# Reading the interface of a phosphoesterase minibinder

The target is a calcineurin-like phosphoesterase superfamily protein from Hyphomicrobiales. An 83-residue helical minibinder is modelled against a site formed by the target's last helix, its tail and nearby loops and strands.

Target sequence: MTVWFTADTHFGHANIINYCRRPFASVEEMNAALIQRWNYYVQPEDTVFHLGDFAFHSKPRDMQSLLTQLHGKKILIWGNHDHSMTRKLPQWEQVIQFLEVQLGDFHLTLCHYPLRTWAGQRRGGIHLHGHCHATLPDRIPGSLDVGVDGVADFRPLTLIEAASYALAPA

Starting binder: MLSIEELLAEARRAYLESANAPSDDPLAYAIAYFIVYLAKRRGLGPERLGELLEEIVERGEITPSVARRIRRFFRRRGVPVRD

A model of the two together, with the target as the first chain:
Amino acid sequence: MTVWFTADTHFGHANIINYCRRPFASVEEMNAALIQRWNYYVQPEDTVFHLGDFAFHSKPRDMQSLLTQLHGKKILIWGNHDHSMTRKLPQWEQVIQFLEVQLGDFHLTLCHYPLRTWAGQRRGGIHLHGHCHATLPDRIPGSLDVGVDGVADFRPLTLIEAASYALAPA
Amino acid sequence: MLSIEELLAEARRAYLESANAPSDDPLAYAIAYFIVYLAKRRGLGPERLGELLEEIVERGEITPSVARRIRRFFRRRGVPVRD
């Protein structure tokens, strides 16, 4: 059982392709690719923390179908575009806006937004976030944007990958 | 064999130099840095770095390609690692 982190998938959001220069010709192509990359790495017994801005579908059935297709137990740390319809879907294992959690040797602060400081920051505490689509110019050591726009394969990151990038020298 | 502090500095330098290259080297060096950092935090000597790496590999948290690059990084600096 592996723990994964991702954010800002923006499923169903055609305009994100141009905004973030995602290498897809259509929203249908983007959705299929994001699902394929997620399911290639994430196993059904794994856990995925999604740090917000999950999807932009207008119908609850489309959202439920999407979550059913994606492997793993899914926890939503919701962001500014995760409205009531998304947050109430029964396929989420947990839905919360802000979470501090101990996973193995790591104390993690999970929030959609990038924080300037967080619990344990000077003692190796890690902050994972999204929202910024890889546009922040100066990463604060100990923090990491796990949004798909900052990941070459548009895939989730493992805990070790995320922690290693977050703690890497600036 | 290099000390933990020397290995931490070596991994830092390798990571920063690789950040300008289009490859998987940045990830491998970030993880190498993390492993040395973890060993330092636990008070472990450099002879234990290979064990820490193989625990991560056994959990399936990194790809074989990345693991091979990390083993090569450590081996070249005198750290005992598997083949």

At the start, the binder's second helix lays L27, A30 and F34 along target I160, E161, S164 and Y165. Binder R12, Y15 and Y33 gather around P169 in the target's tail, while binder R42 forms a salt bridge with target D105.

All structures and binding outcomes here are computed predictions, untested by experiment. Each mutant is built on the best design so far, the incumbent, and compared with it.

## 1. Binder position 30

What is A30->S likely to do to binding? Likely diminish it, so alanine stays. Both side chains rest against target S164 from the second helix. Serine adds a hydroxyl without gaining a hydrogen bond to the target, but the contacts offer no clear explanation.

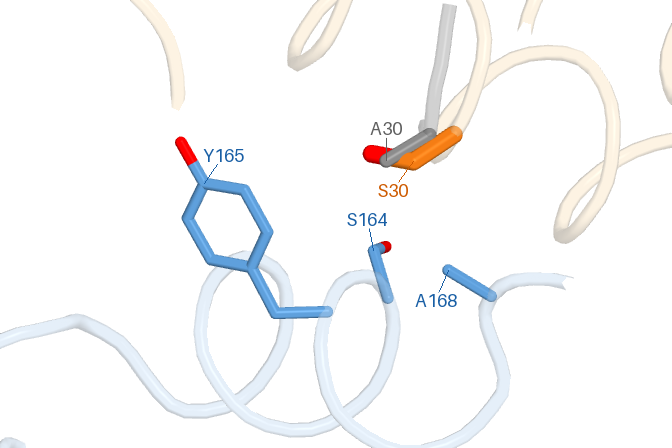
A30->S beside target S164, Y165 and A168, with the old side chain gray, the new one orange and target residues blue. Here and below, any dashes link polar atoms that lie close in one sampled model; only those that persist from model to model count as bonds in the text.

## 2. Binder position 12

Would R12->Y tighten or loosen the grip on the target? Loosen it greatly, the prediction says, and the mutant is dropped. Arginine reaches from the first helix to lie against target P169. With tyrosine, the binder cannot be placed reliably; perhaps a rigid ring cannot follow the path of arginine's long, flexible chain.

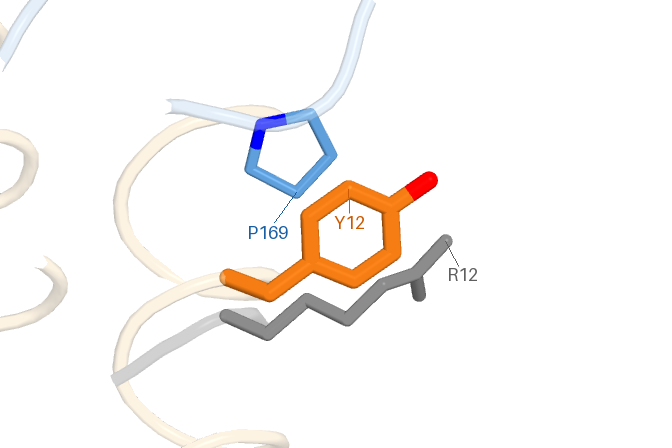
R12->Y near target P169.

## 3. Binder position 31

If we swap in I31->V, does the binder hold on any differently? Yes, it is predicted to hold on better, and this mutant becomes the incumbent.

In the second helix, isoleucine only grazes target I160 and S164, whereas valine settles against target E161 and S164. Binder Y15 and A30 also reach target Y165, and the backbone of binder G60 hydrogen-bonds to target T2, although binder F34 leaves target L167. Being one carbon smaller, valine may let the helices sit together more comfortably.

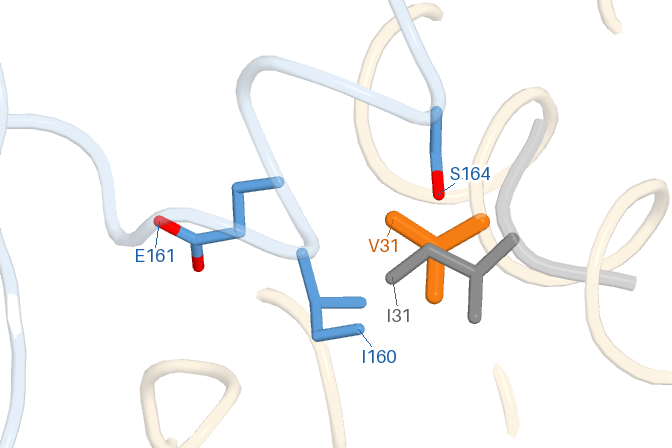
I31->V beside target I160, E161 and S164.

## 4. Binder positions 31 and 64

Is binding worse or better with V31->Y/P64->V? Far worse in the prediction, so neither substitution is kept.

Valine's fit against target E161 and S164 gives way to a complex with no dependable arrangement. Tyrosine may be too bulky here. However, replacing P64, which has no stable target contact, could also disturb the binder's fourth helix.

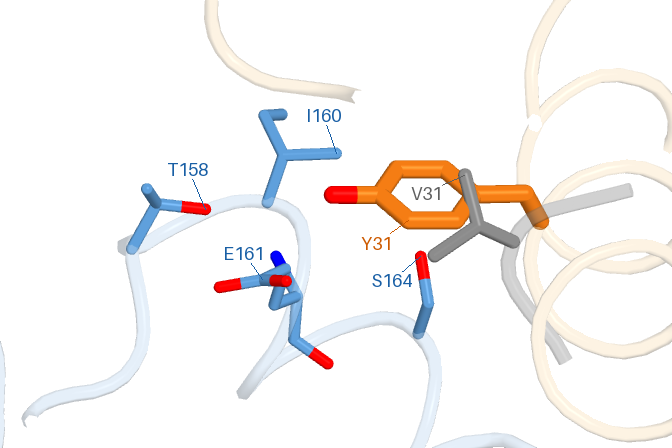
V31->Y with target T158, I160, E161 and S164.

## 5. Binder position 34

Does F34->D help or hurt? It hurts predicted binding, and the incumbent stands. Phenylalanine extends from the second helix onto the hydrophobic target residues F106 and I160. Aspartate gives these up to touch and hydrogen-bond with target S164. That bond probably does not repay the cost of placing a charge beside a greasy patch.

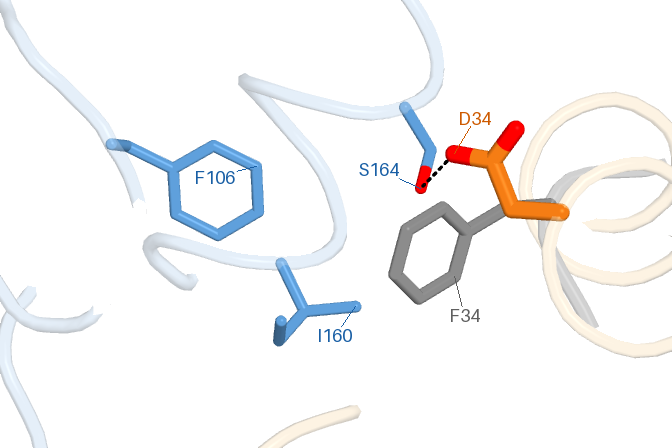
F34->D among target F106, I160 and S164.

## 6. Binder positions 23 and 54

Does the S23->A/E54->Q mutant bind more tightly than the incumbent? No, it is expected to bind less tightly and is set aside.

At the start of the second helix, alanine turns serine's glancing touch on target A152 into fuller contact, and binder P26 meets target Y165. Position 54, in the third helix, has no lasting target contact either way. These contacts do not explain the loss.

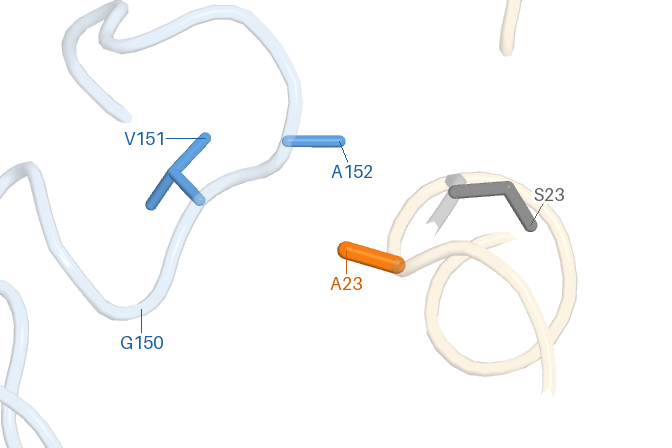
S23->A near target G150, V151 and A152.

## 7. Binder position 60

What is G60->D likely to do to binding? Likely diminish it, so glycine remains. The backbone of this loop glycine hydrogen-bonds to target T2, while aspartate finds no consistent partner. Glycine permits backbone angles that other residues resist, so the substitution may reshape the loop.

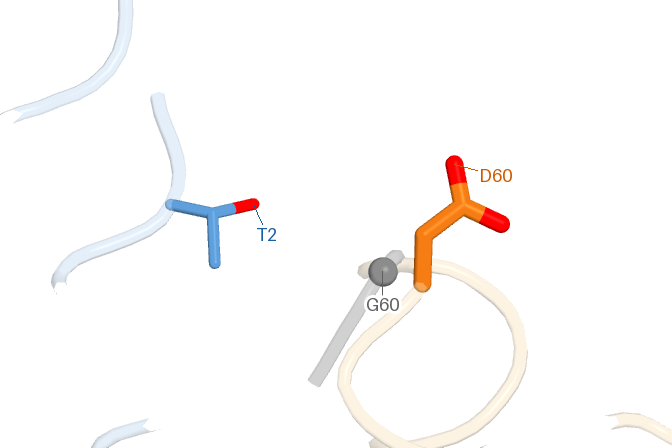
G60->D near target T2.

## 8. Binder position 24

Would D24->E tighten or loosen the grip? Loosen it, as modelled, and aspartate is retained. From early in the second helix, D24 forms a salt bridge with target R155, which glutamate loses despite its identical charge. The extra methylene plausibly carries the carboxylate out of position.

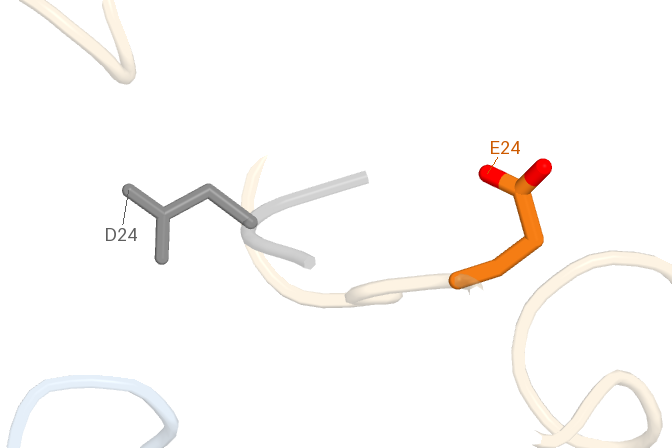
D24->E, with the old binder overlaid on the new pose and no target residue close enough to draw.

## 9. Binder position 27

If we swap in L27->M, does the binder hold on any differently? Yes, its predicted hold weakens, so leucine stays.

Both side chains lie against target E161 and Y165. Farther away, however, binder G60 loses its hydrogen bond to target T2, and binder I62 leaves target I160. Branched leucine may seat the second helix in a way that flexible methionine does not.

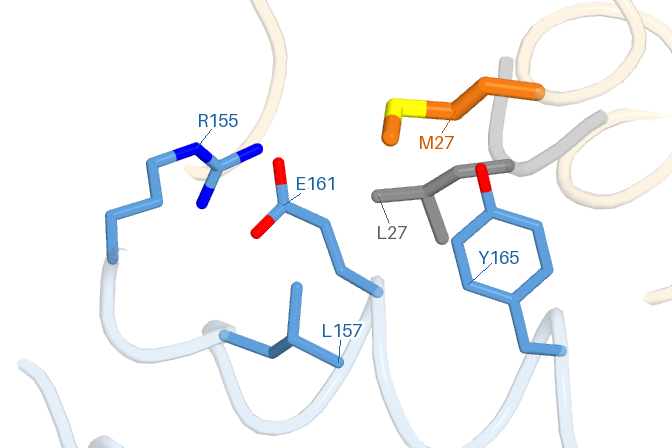
L27->M with target R155, L157, E161 and Y165.

## 10. Binder position 34

Is binding worse or better with F34->A? Better, by prediction, making this the new incumbent.

Alanine trades the ring's contacts with target F106 and I160 for one with target S164, and the binder shifts. Binder L38 now meets target D105 and F106, and binder Y37 meets target L167. In exchange, binder Y15, V31 and G60 lose contact with target Y165, S164 and T2, respectively.

Removing the ring seems to let the next helical turn engage. Aspartate also removes it, but brings a charge that alanine avoids.

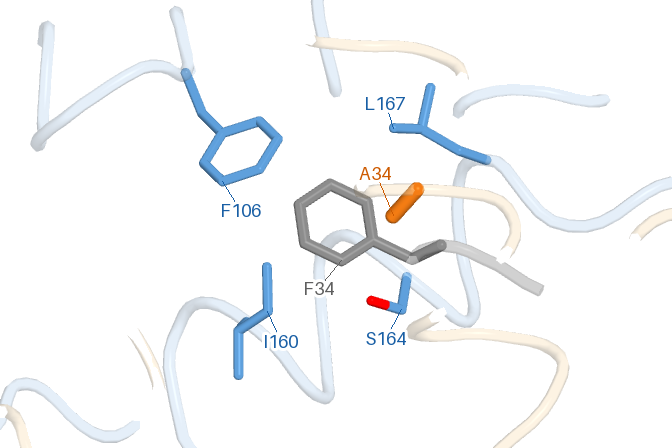
F34->A among target F106, I160, S164 and L167.

## 11. Binder positions 15 and 27

Does Y15->S/L27->F help or hurt? It hurts predicted binding badly and is discarded.

In the incumbent, Y15 covers target A168 and P169, and L27 lies against target E161 and Y165. The mutant has no trustworthy placement. Serine removes a broad contact surface and phenylalanine may crowd the target helix, so either could be responsible.

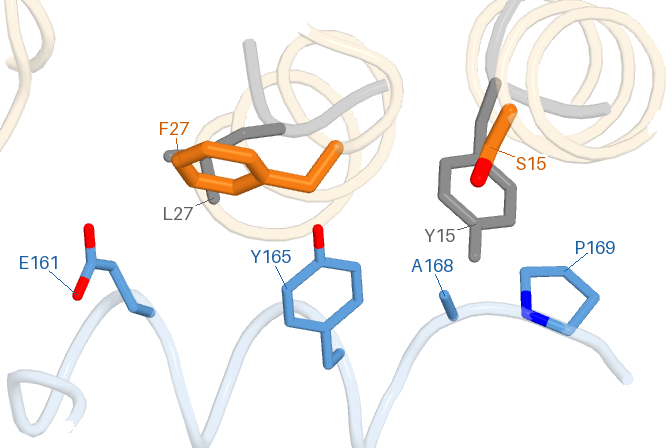
Y15->S/L27->F with target E161, Y165, A168 and P169.

## 12. Binder positions 12 and 42

Does the R12->K/R42->V mutant bind more tightly than the incumbent? No, far less tightly in the model, and both arginines stay.

Lysine still touches target P169, but valine cannot keep R42's salt bridge to target D105. The binder moves: its Y15 leaves target P169 for R139 and Y165, and its A30 and A34 lift off target S164. The lost bridge is a plausible cause, though the substitutions are not tested separately.

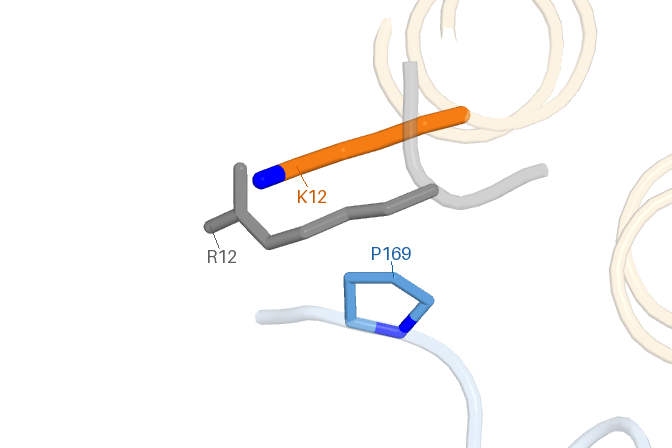
R12->K near target P169.

## 13. Binder positions 30 and 37

What is A30->T/Y37->G likely to do to binding? Likely very little, so the incumbent is unchanged.

Threonine keeps target S164 and adds Y165 and A168, while glycine gives up target L167. In the shifted complex, binder R12 hydrogen-bonds to the backbone of target A170, and binder D24 pairs with target R155 but nears the like charge of target D153. Contacts from binder L27, A34 and L38 are lost. The gains and losses may cancel.

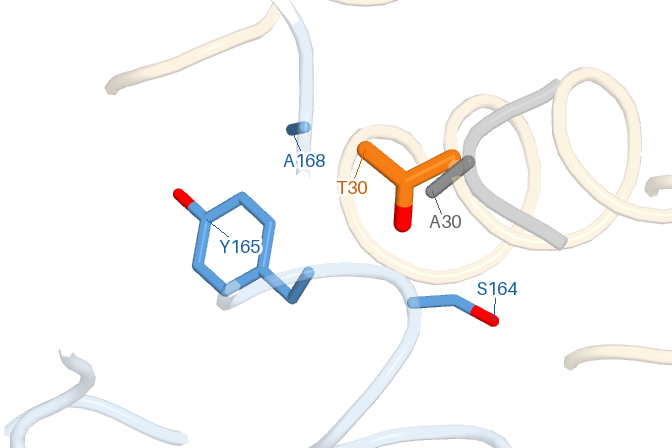
A30->T beside target S164, Y165 and A168.

## 14. Binder positions 23 and 52

Would S23->P/L52->K tighten or loosen the grip? Tighten it, the prediction says, and both substitutions enter the incumbent.

Neither old residue has a stable target contact. Proline just brushes target Y165, while lysine reaches from the third helix to form a salt bridge with target D105. Binder R42 also nestles against that aspartate, and binder R41 against target R123. Added positive charge suits the acidic residue, and proline often suits the start of a helix, so either may contribute.

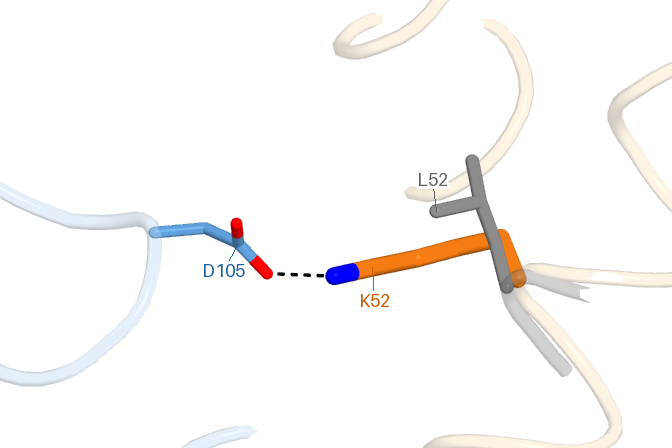
L52->K near target D105.

## 15. Binder position 42

If we swap in R42->K, does the binder hold on any differently? Not really; predicted binding is much as before, and arginine stays.

Lysine preserves the salt bridge from the end of the second helix to target D105, suggesting that positive charge is what matters here. Binder K52 loses its own bridge and binder R41 leaves target R123, so neither contact appears essential.

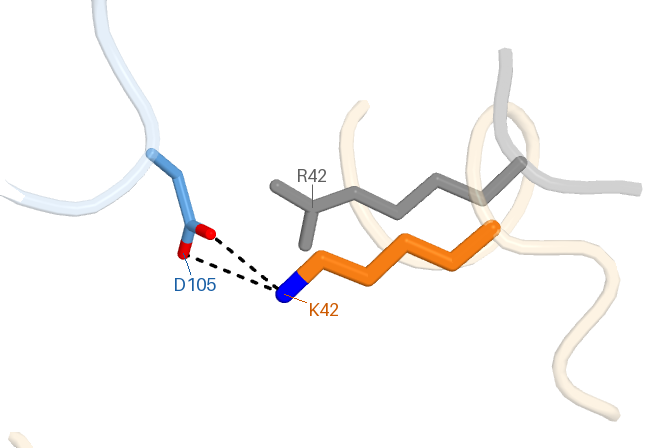
R42->K near target D105.

## 16. Binder positions 37 and 56

Is binding worse or better with Y37->L/I56->L? Neither, as computed, and the incumbent remains.

Tyrosine contacts target G124 and L167 and hydrogen-bonds to the G124 backbone, whereas leucine only skims L167. In the third helix, L56 rests on target I160 as isoleucine does. Binder P23 gains target A152, while binder Y33, R41 and R42 lose some packing. The contacts do not show why these losses are tolerated.

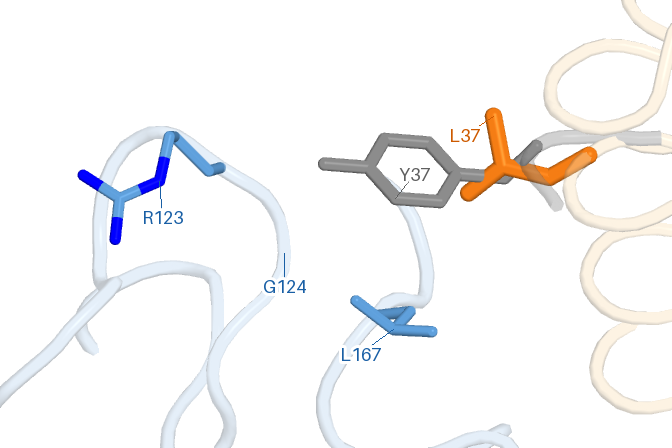
Y37->L beside target R123, G124 and L167.

## 17. Binder position 23

Does P23->A help or hurt? Neither, in the prediction, so proline is kept. Its faint touch on target Y165 disappears, and alanine makes no lasting contact. Proline thus seems dispensable, which points toward L52->K as the likelier source of their joint gain.

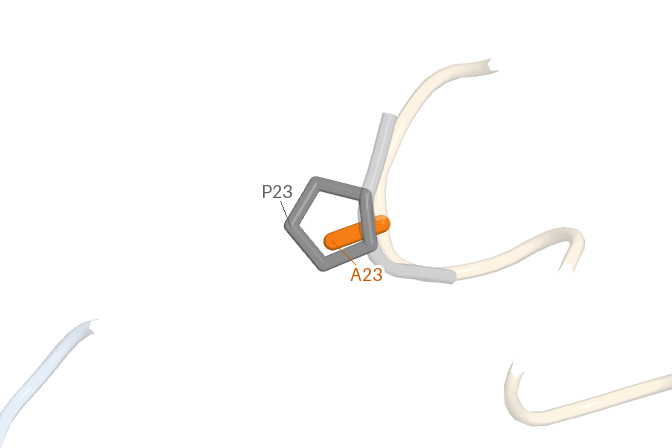
P23->A, with no target residue near enough to draw.

## 18. Binder position 12

Does the R12->L mutant bind more tightly than the incumbent? No, it is predicted to bind less tightly and is not carried forward. Leucine still meets target P169, but binder Y15 loses its contact with that proline. Arginine's longer chain may help arrange the first helix around the target's tail.

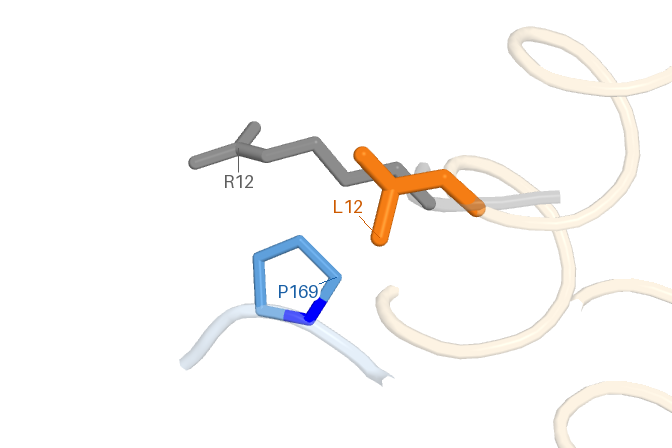
R12->L near target P169.

## What this target wants from a binder

The best design overall is mutant 14, carrying S23->P/I31->V/F34->A/L52->K. Its interface is modelled with confidence, and its predicted binding is far better than the starting binder's.

Final binder: MLSIEELLAEARRAYLESANAPPDDPLAYAVAYAIVYLAKRRGLGPERLGEKLEEIVERGEITPSVARRIRRFFRRRGVPVRD

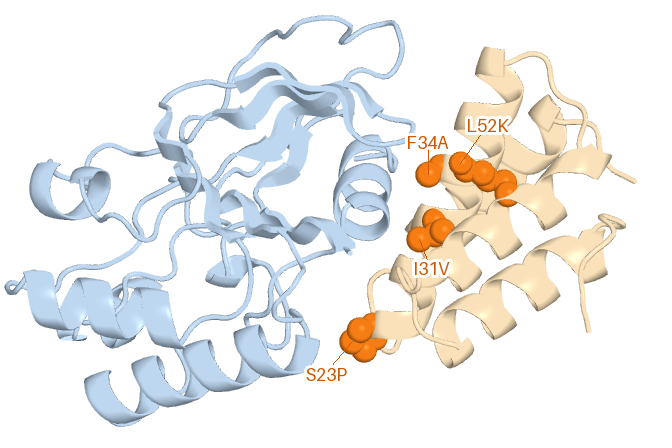
The whole final complex, with the target pale blue, the binder pale orange and side chains that differ from the start as orange spheres.

Along the target's last helix, the predictions favor small nonpolar side chains at binder positions 30, 31 and 34. Leucines flank them, with binder L27 against target E161 and Y165, and binder L38 against target D105 and F106. Binder I56 covers target I160, and binder E61 hydrogen-bonds to target T158 and I160.

Around target P169, the predictions favor keeping binder R12 and probably the ring of Y15, accompanied by binder L16 and Y33. Near target D105 they favor positive charge: arginine or lysine at binder position 42, and probably lysine at 52. Binder positions 23 and 37 appear more forgiving.

In the binder, the predictions argue against aspartate or phenylalanine at 34, serine at 30, methionine at 27, tyrosine or leucine at 12, glutamate at 24 and aspartate at 60. Aromatic rings at 27 or 31, a small residue at 15 and loss of the charge at 42 also look risky, though each is seen only alongside another substitution.